A nanobody against a bacterial Clp R domain-containing protein

The surface this nanobody covers is a patch of helices and flanking loops on a bacterial Clp R domain-containing protein. The structures, and every change in binding we discuss, are computed predictions rather than observations.

Target sequence: MTGPEPLRLTEILTTSSAVANYLGQPEVTAGHMLSAIAILRGEMTMESLGRPVSPLVSRIQGGGGAEPRVRELAQRWFARLGGDVGAALDDVQLASFLEELYGLTSET

Starting nanobody: QVQLVESGGGLVQPGGRLRLSCAASGFNISYFTMQWYRQSPGTERELVAAISANGGSTDYGDSVKGRFTISRDNAKTTVYLEMNSLKPEDTATYYCSARFFWLDYWGRGTQVTVSS

Modelled complex:
């Protein structure tokens, strides 16, 4: 299928870590994951998040952890995808994944 | 369904050796950094050994360096810890961990007791 570019769980996890690190934040949030998906889909750039935090602040190892509900979401989807971080999410799966993420951000 | 199960723990005399195994089920460990941690009652969990996803890099805690060897067999989805020259201070519950960025999993642990 040559439709929208499929996203892989590995790309979502690595890019969300990079977003948190770019912002100098230690834990990945649902917002970081939404930004990561938008970046991977070409809908925004890392630079659109603002200026990166200085290298010294980024050494707080942003994205080395995740908020509990975000971590649980990722664990559920990892299992659902057969325990394979290289698995691609089809359109239905990505829509469900996004719905769960949006639900988490609305609880701020 | 994603699970790490440690085995190979037991009671051994000082100077002895043990081989711990960590079998992964429900996922492929080839993307994961695999680690061994240990914890004694009343202490914080400490890193014992780590091995990169491709097996090209290893790291060890200072107290075990030169005595313990971590290895992995991705085809068998298993990680090993060879423990030689065991000391009473190595007595702990040993935990296997898999990490891919902020995604992590832990086993329930296996007990190692080094006592005369």
């Amino acid at each position: 299928m040559t439709g929208p570019e499929p996203l892989r769980l590995t790309e979502i996890l690595t890019t969300s870590s990079a977003v948190a690190n770019y912002l100098g934040q230690p834990e990945v949030t649902a917002g970081h994951m939404l930004s990561a998906i938008a970046i991977l889909r070409g809908e925004m750039t890392m630079e659109s998040l603002g200026r990166p935090v200085s290298p010294l602040v980024s050494r707080i190892q942003g994205g080395g952890g995740a908020e509990p509900r975000v971590r649980e979401l990722a664990q559920r989807w990892f299992a659902r995808l057969g325990g394979d971080v290289g698995a691609a999410l089809d359109d239905v799966q990505l829509a469900s994944f996004l719905e769960e993420l949006y639900g988490l951000t609305s609880e701020t | 369904q994603v699970q790490l199960v440690e085995s190979g723990g037991g009671l051994v005399q000082p100077g002895g050796r043990l081989r711990l195994s960590c079998a992964a089920s429900g996922f492929n460990i080839s993307y994961f950094t695999m680690q061994w941690y240990r914890q004694s009652p009343g202490t914080e969990r400490e890193l014992v050994a780590a091995i990169s996803a491709n097996g090209g890099s290893t790291d060890y805690g200072d107290s075990v360096k030169g005595r313990f060897t971590i290895s992995r067999d991705n085809a068998k989805t298993t990680v090993y810890l060879e423990m030689n020259s065991l000391k009473p201070e190595d007595t702990a519950t040993y935990y296997c961990s898999a990490r891919f960025f902020w995604l992590d999993y832990w086993g329930r642990g296996t007990q190692v007791t080094v006592s005369s």

Numbering runs sequentially along each chain, without an antibody scheme. The nanobody's CDR3 loop lies across target Leu13, Ala74, Gln75 and Phe78, while CDR1 reaches target Phe78, Gly83 and Val85. Mutated residues always belong to the binder, and the partners they touch belong to the target.

We begin with Y31H+W102L. Tyr31 rests on Val85, while Trp102 sits among Leu13, Met33, Val70 and their neighbours, hydrogen bonding to Ser16 and the Leu13 backbone. The design ranks higher and becomes the working design. Leu102 gives up those bonds but keeps much of the packing, and its backbone bonds to Arg71. A smaller hydrophobe may fit more easily, though His31, still on Val85, could also contribute.

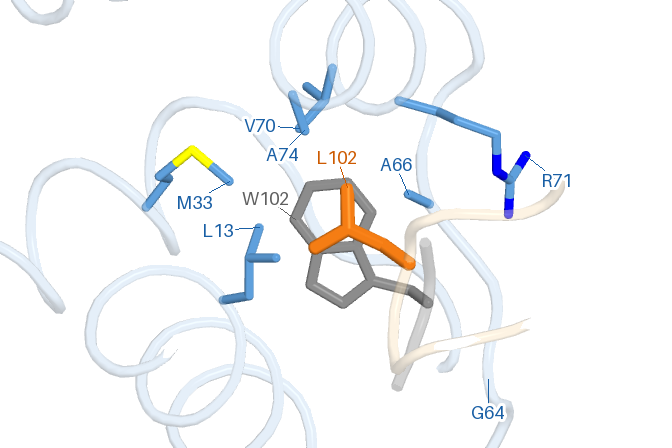
W102L, with the old side chain gray and the new one orange, among target Leu13, Met33 and Arg71 in blue. In every panel, a dashed line is a polar contact in that particular model; only those that persist from model to model count as bonds in the text.

In N28Y+F100T+L102K, Asn28 starts out grazing Gly83, Phe100 covers Thr10, Leu13 and Val85, and Leu102 occupies the pocket beside Met33. This ranks far lower. No reliable pose emerges, but shrinking an aromatic and putting charge in a greasy pocket are both plausible costs.

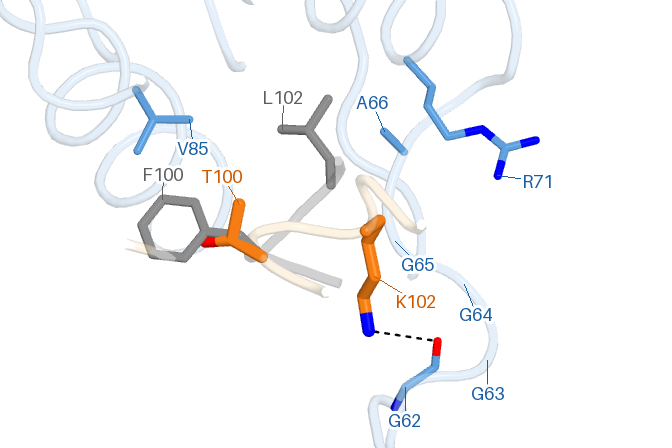
L102K and F100T, with target Ala66, Arg71 and Val85.

F32W+Y105Q changes two rings that lie against Phe78, with Tyr105 also touching Gln75. The ranking falls sharply. Both replacements still reach Phe78, and Gln105 hydrogen bonds to Gln75, but binder Val2, Phe27 and His31 lose contacts. The bulkier tryptophan may push its neighbours off the surface.

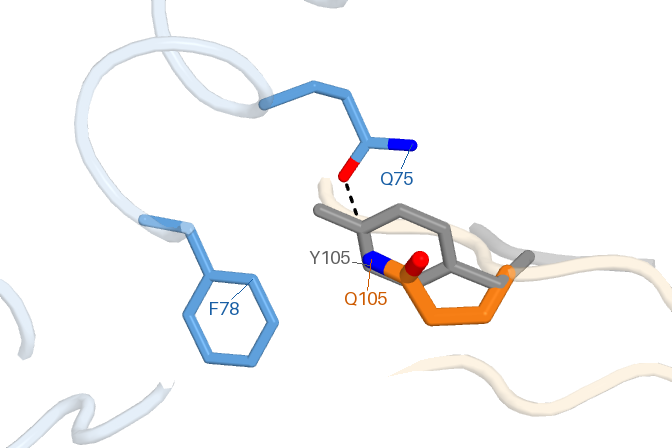
Y105Q beside target Gln75 and Phe78.

N28D+F100Y+L102P returns to Asn28 near Gly83, Phe100 on Leu13, and Leu102 in the pocket. It ranks lower. Asp28 makes a backbone hydrogen bond with Gly83 and Tyr100 bonds to Thr10, but Pro102 packs against Leu13 alone. The new bonds apparently fail to pay for an emptier pocket.

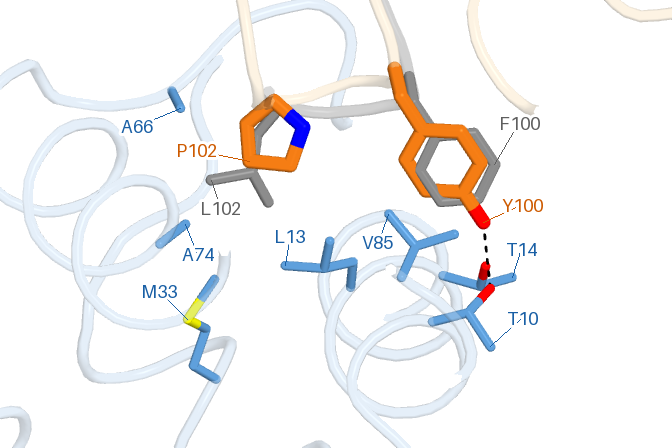
L102P and F100Y, with target Thr10, Leu13 and Met33.

H31Y+L102W+D104S restores the original residues at the Val85 contact and in the pocket, and replaces Asp104, whose backbone bonds to Gln75. The result ranks far lower. Trp102 regains its hydrogen bonds and Ser104 keeps the backbone bond, so the contacts offer little explanation, although tryptophan may crowd the pocket.

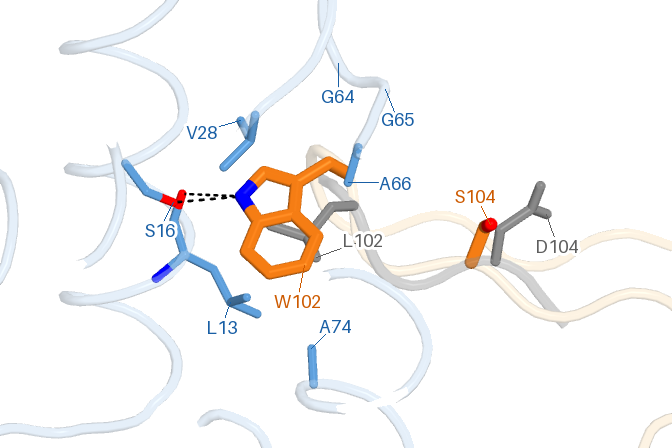
L102W and D104S, with target Leu13, Ser16 and Val28.

Next is F101P+L102W+D104G, where Phe101 lies on Thr14 and Ser17, Leu102 fills the pocket, and Asp104 bonds to Gln75. We see a large drop in rank, and the complex cannot be placed with confidence. Proline and glycine may reshape the loop just as it has to accommodate a larger ring.

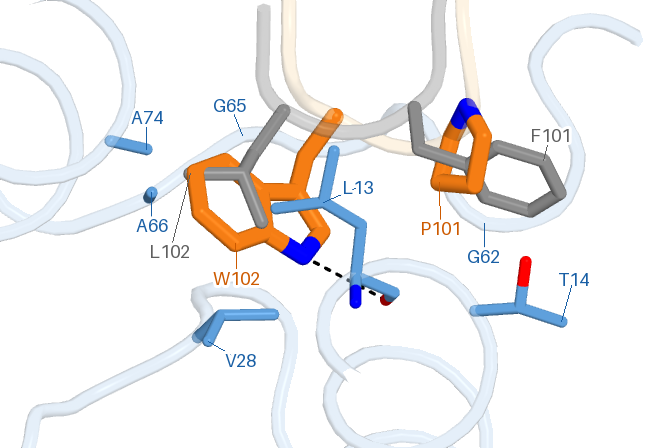
L102W and F101P, with target Leu13, Thr14 and Val28.

N28F+R99E+L102I alters Asn28 at the edge of Gly83, Arg99, which has no steady partner, and the pocket leucine. It ranks higher, and we carry all three mutations forward. Phe28 lies against Asp84 and bonds backbone to backbone with Gly83. Ile102 touches target Val28 while leaving Met33 and Val70, and Glu99 remains without a partner. The added CDR1 contact may help, but we cannot separate the contributions.

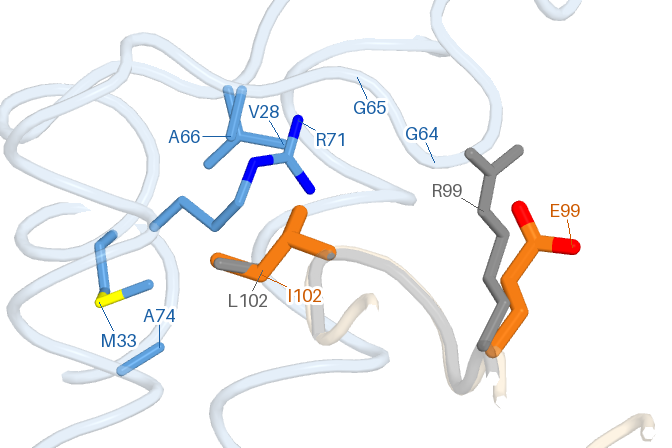
L102I and R99E, with target Val28, Ala66 and Ala74.

F32I+F100S+D104Y replaces Phe32 on Phe78, Phe100 between Leu13 and Val85, and Asp104 at Gln75. This design ranks far lower and has no dependable pose. Removing both phenylalanines probably strips away too much hydrophobic contact.

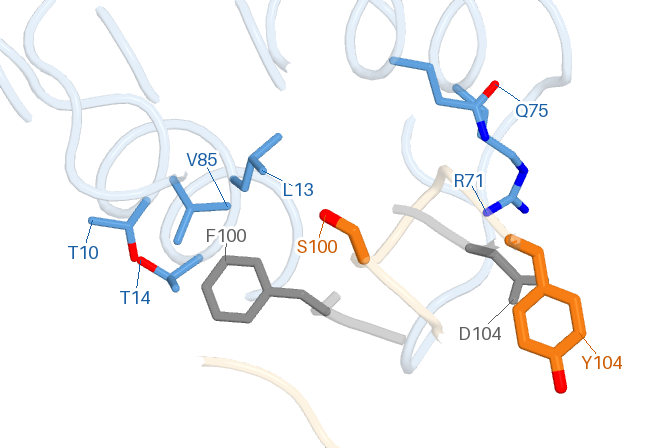
F100S and D104Y laid onto the earlier design's pose, with target Leu13, Gln75 and Val85.

With F100L+D104L+Y105N, we change Phe100 on Leu13 and Val85, Asp104 at Gln75, and Tyr105 on Gln75 and Phe78. The rank is again much lower, and the placement is uncertain. Leucine and asparagine may be poor substitutes for broad, flat rings.

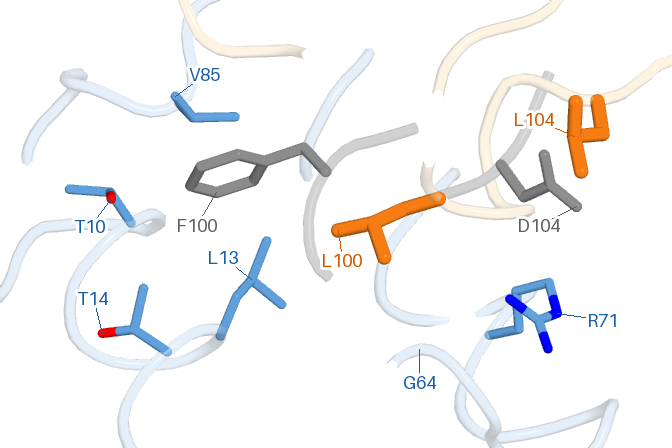
F100L and D104L overlaid on the earlier design's pose, with target Thr10, Leu13 and Arg71.

H31T+L103I involves His31 on Val85 and Leu103, which nestles among Leu13, Ala74, Gln75 and Phe78. The pair ranks lower. Thr31 still meets Val85, but Ile103 loses Ala74, and binder Val2 leaves Ala79. Branching nearer the backbone may suit position 103 poorly.

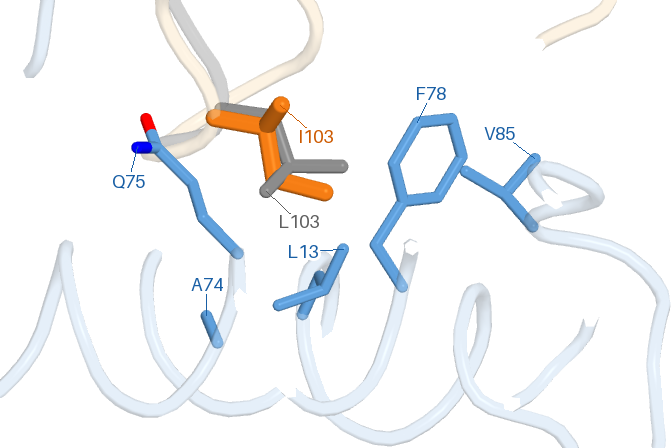
L103I among target Leu13, Ala74, Gln75 and Phe78.

F28T+F101P+I102L takes Phe28 from Asp84, Phe101 from Thr14 and Ser17, and Ile102 from the pocket. It ranks below the working design. Thr28 adds a hydrogen bond to Gly83 but loses Asp84, Pro101 keeps only Thr14, and Leu102 lacks the Ala74 contact and Arg71 bond. Losing the ring at 28 is one possible cause.

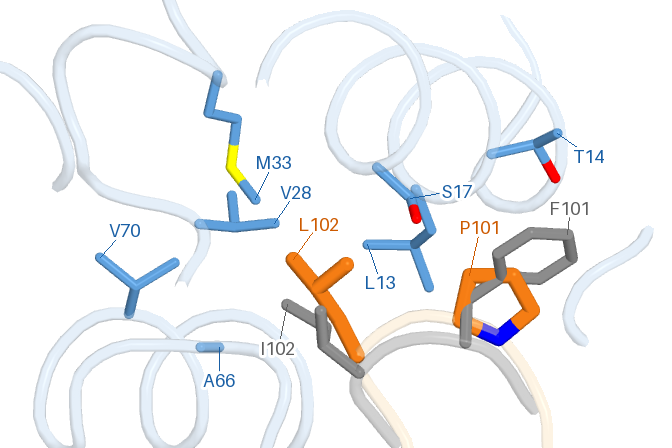
I102L and F101P, with target Leu13, Thr14 and Ser17.

In G26Y+F101P+D104S, Gly26 skims Gly82 and Gly83, Phe101 rests on Thr14 and Ser17, and Asp104 bonds to Gln75. The ranking rises, making this our working design. Tyr26 stays peripheral, Pro101 touches Thr14, and Ser104 keeps the backbone bond. Binder Phe100 gains Thr14, while Ile102 loses Ala74 and its Arg71 bond. These contacts do not clearly explain the gain, though proline may steady the loop.

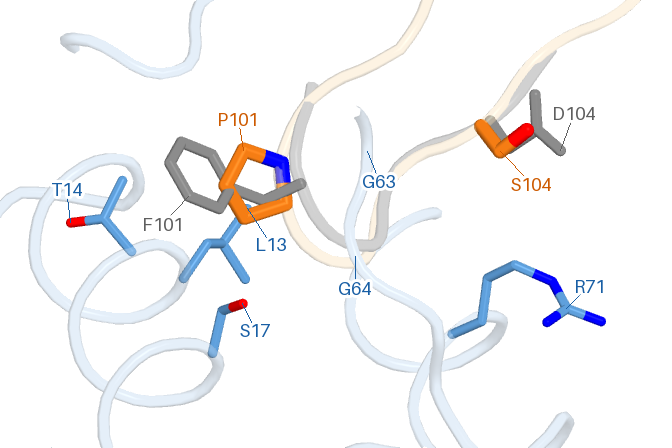
F101P and D104S, with target Thr14, Ser17 and Arg71.

F100Y+L103E changes two residues that share Leu13, with Phe100 also on Val85 and Leu103 on Phe78. It ranks far lower, without a trustworthy pose. Burying glutamate among hydrophobic side chains is the likelier problem, although the tyrosine could add to it.

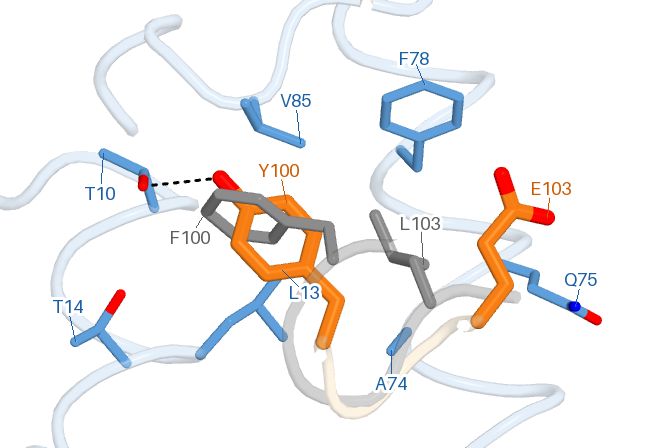
F100Y and L103E, with target Leu13, Phe78 and Val85.

Y26R+F28Y+S104E varies Tyr26 near Gly82, Phe28 on Asp84, and Ser104 at Gln75. The rank is about the same, so the working design stays. The contacts persist too, probably because position 26 is marginal, 28 remains aromatic, and 104 bonds through its backbone.

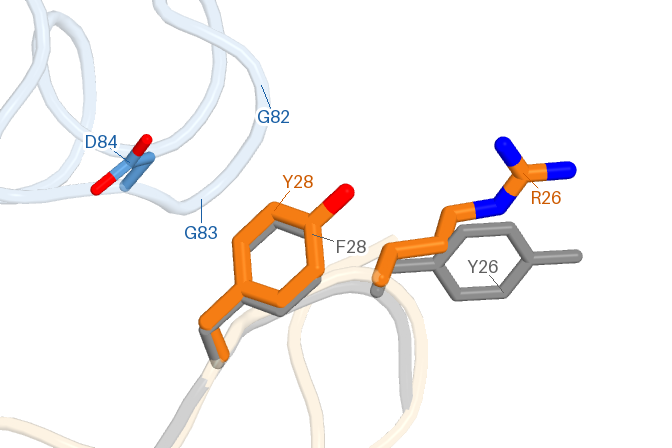
F28Y and Y26R beside target Gly82, Gly83 and Asp84.

Now take F27I+P101R, with Phe27 spanning Phe78 and Gly83, and Pro101 on Thr14. This one ranks lower. Arg101 reaches Leu13 and hydrogen bonds to Thr14, and binder Ile102 recovers pocket contacts. However, Ile27 loses Gly83, and binder Val2 and Phe100 lose Ala79 and Thr14 respectively, which may outweigh those gains.

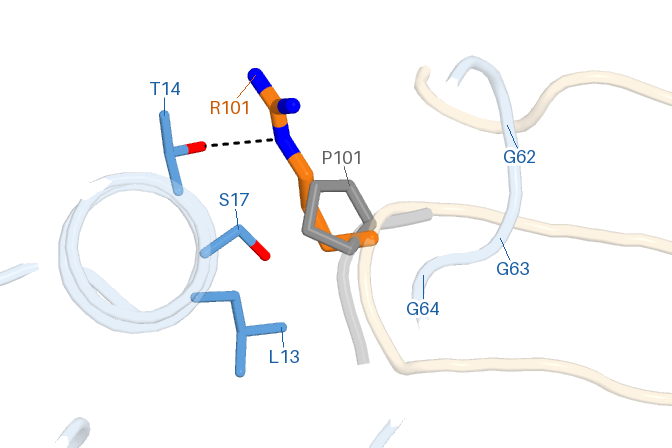
P101R beside target Leu13, Thr14 and Ser17.

F28S+H31Y+F32Y reworks CDR1, where Phe28 meets Gly83 and Asp84, His31 meets Val85, and Phe32 bridges Phe78 and Val85. The design falls far down the ranking. Tyr31 holds Val85, but Ser28 merely brushes Gly83 and Tyr32 keeps only Phe78, suggesting a looser fit along this target loop.

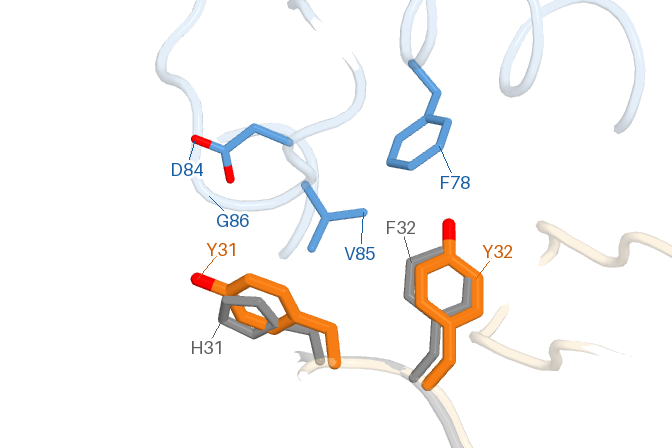
F32Y and H31Y, with target Phe78, Asp84 and Val85.

P101F+Y105F replaces Pro101 on Thr14 and Tyr105 on Gln75 and Phe78. It ranks roughly level and is not carried forward. Phe101 adds Ser17, and Phe105 keeps the same partners, so the ring at 105 seems to matter more than its hydroxyl.

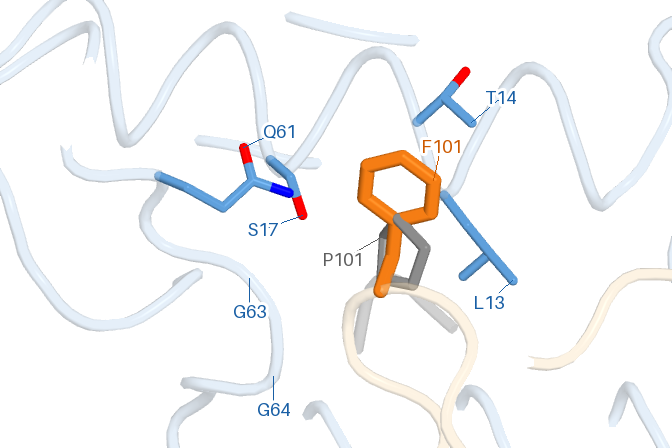
P101F beside target Leu13, Thr14 and Ser17.

H31N+S104Q swaps His31 on Val85 and Ser104 at Gln75. The ranking hardly moves, and we keep the working design. Asn31 and Gln104 preserve those contacts, which suggests that both positions accept some polar variety.

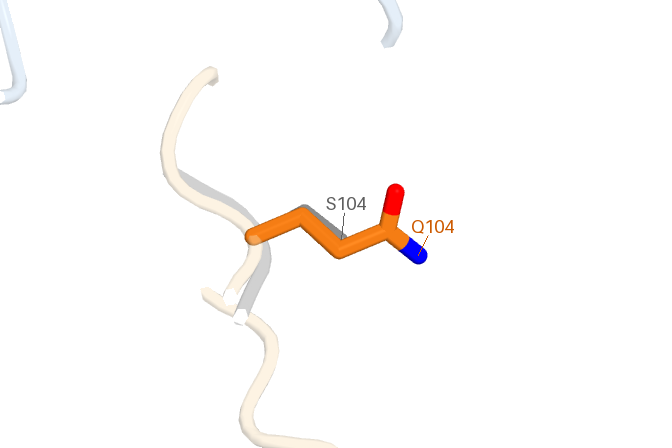
S104Q, with no target residue close enough to be drawn.

F32I+L103E changes Phe32, on Phe78 and Val85, and Leu103, between Leu13 and Phe78. It ranks far lower, and no convincing pose is found. Lost aromatic packing and a buried charge could each be responsible.

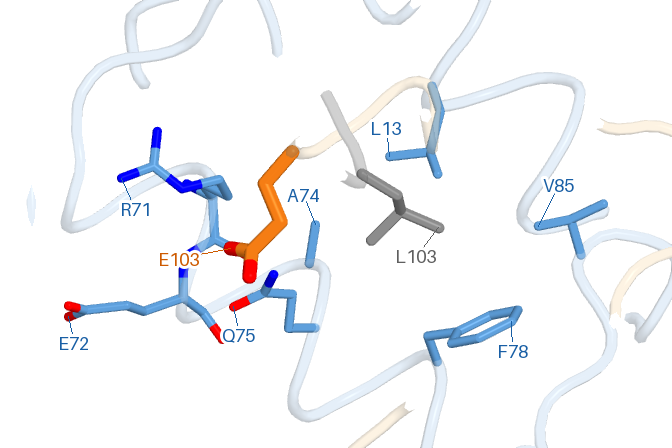
L103E laid onto the earlier design's pose, among target Leu13, Ala74 and Phe78.

The best design overall is therefore G26Y+N28F+Y31H+R99E+F101P+W102I+D104S. It ranks far higher than the start, and its interface is predicted with confidence.

Final nanobody: QVQLVESGGGLVQPGGRLRLSCAASYFFISHFTMQWYRQSPGTERELVAAISANGGSTDYGDSVKGRFTISRDNAKTTVYLEMNSLKPEDTATYYCSAEFPILSYWGRGTQVTVSS

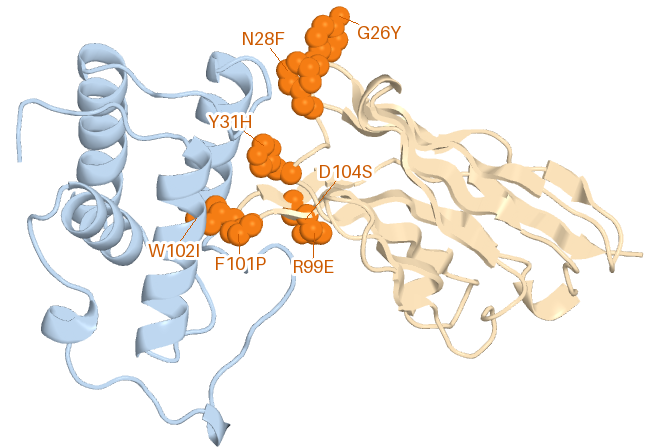
The whole final complex, with the target pale blue, the binder pale orange, and side chains that differ from the start as orange spheres.

So what does this target want? The mutations come in groups, so our lessons about single positions are inferences. The predictions favor a hydrophobic cover over target Leu13, Phe78 and Val85, supplied by binder Phe27, Phe32, Phe100 and Leu103, with tyrosine or phenylalanine at 105. They favor isoleucine or leucine at binder position 102, and an aromatic at 28 against target Asp84. Binder positions 26 and 104 allow variety, 101 takes proline or phenylalanine, and 31 takes histidine or asparagine. The predictions disfavor charge at 102 or 103, tryptophan or proline at 102, and losing the rings at 27, 28, 32, 100 or 105, even when a new hydrogen bond comes in exchange.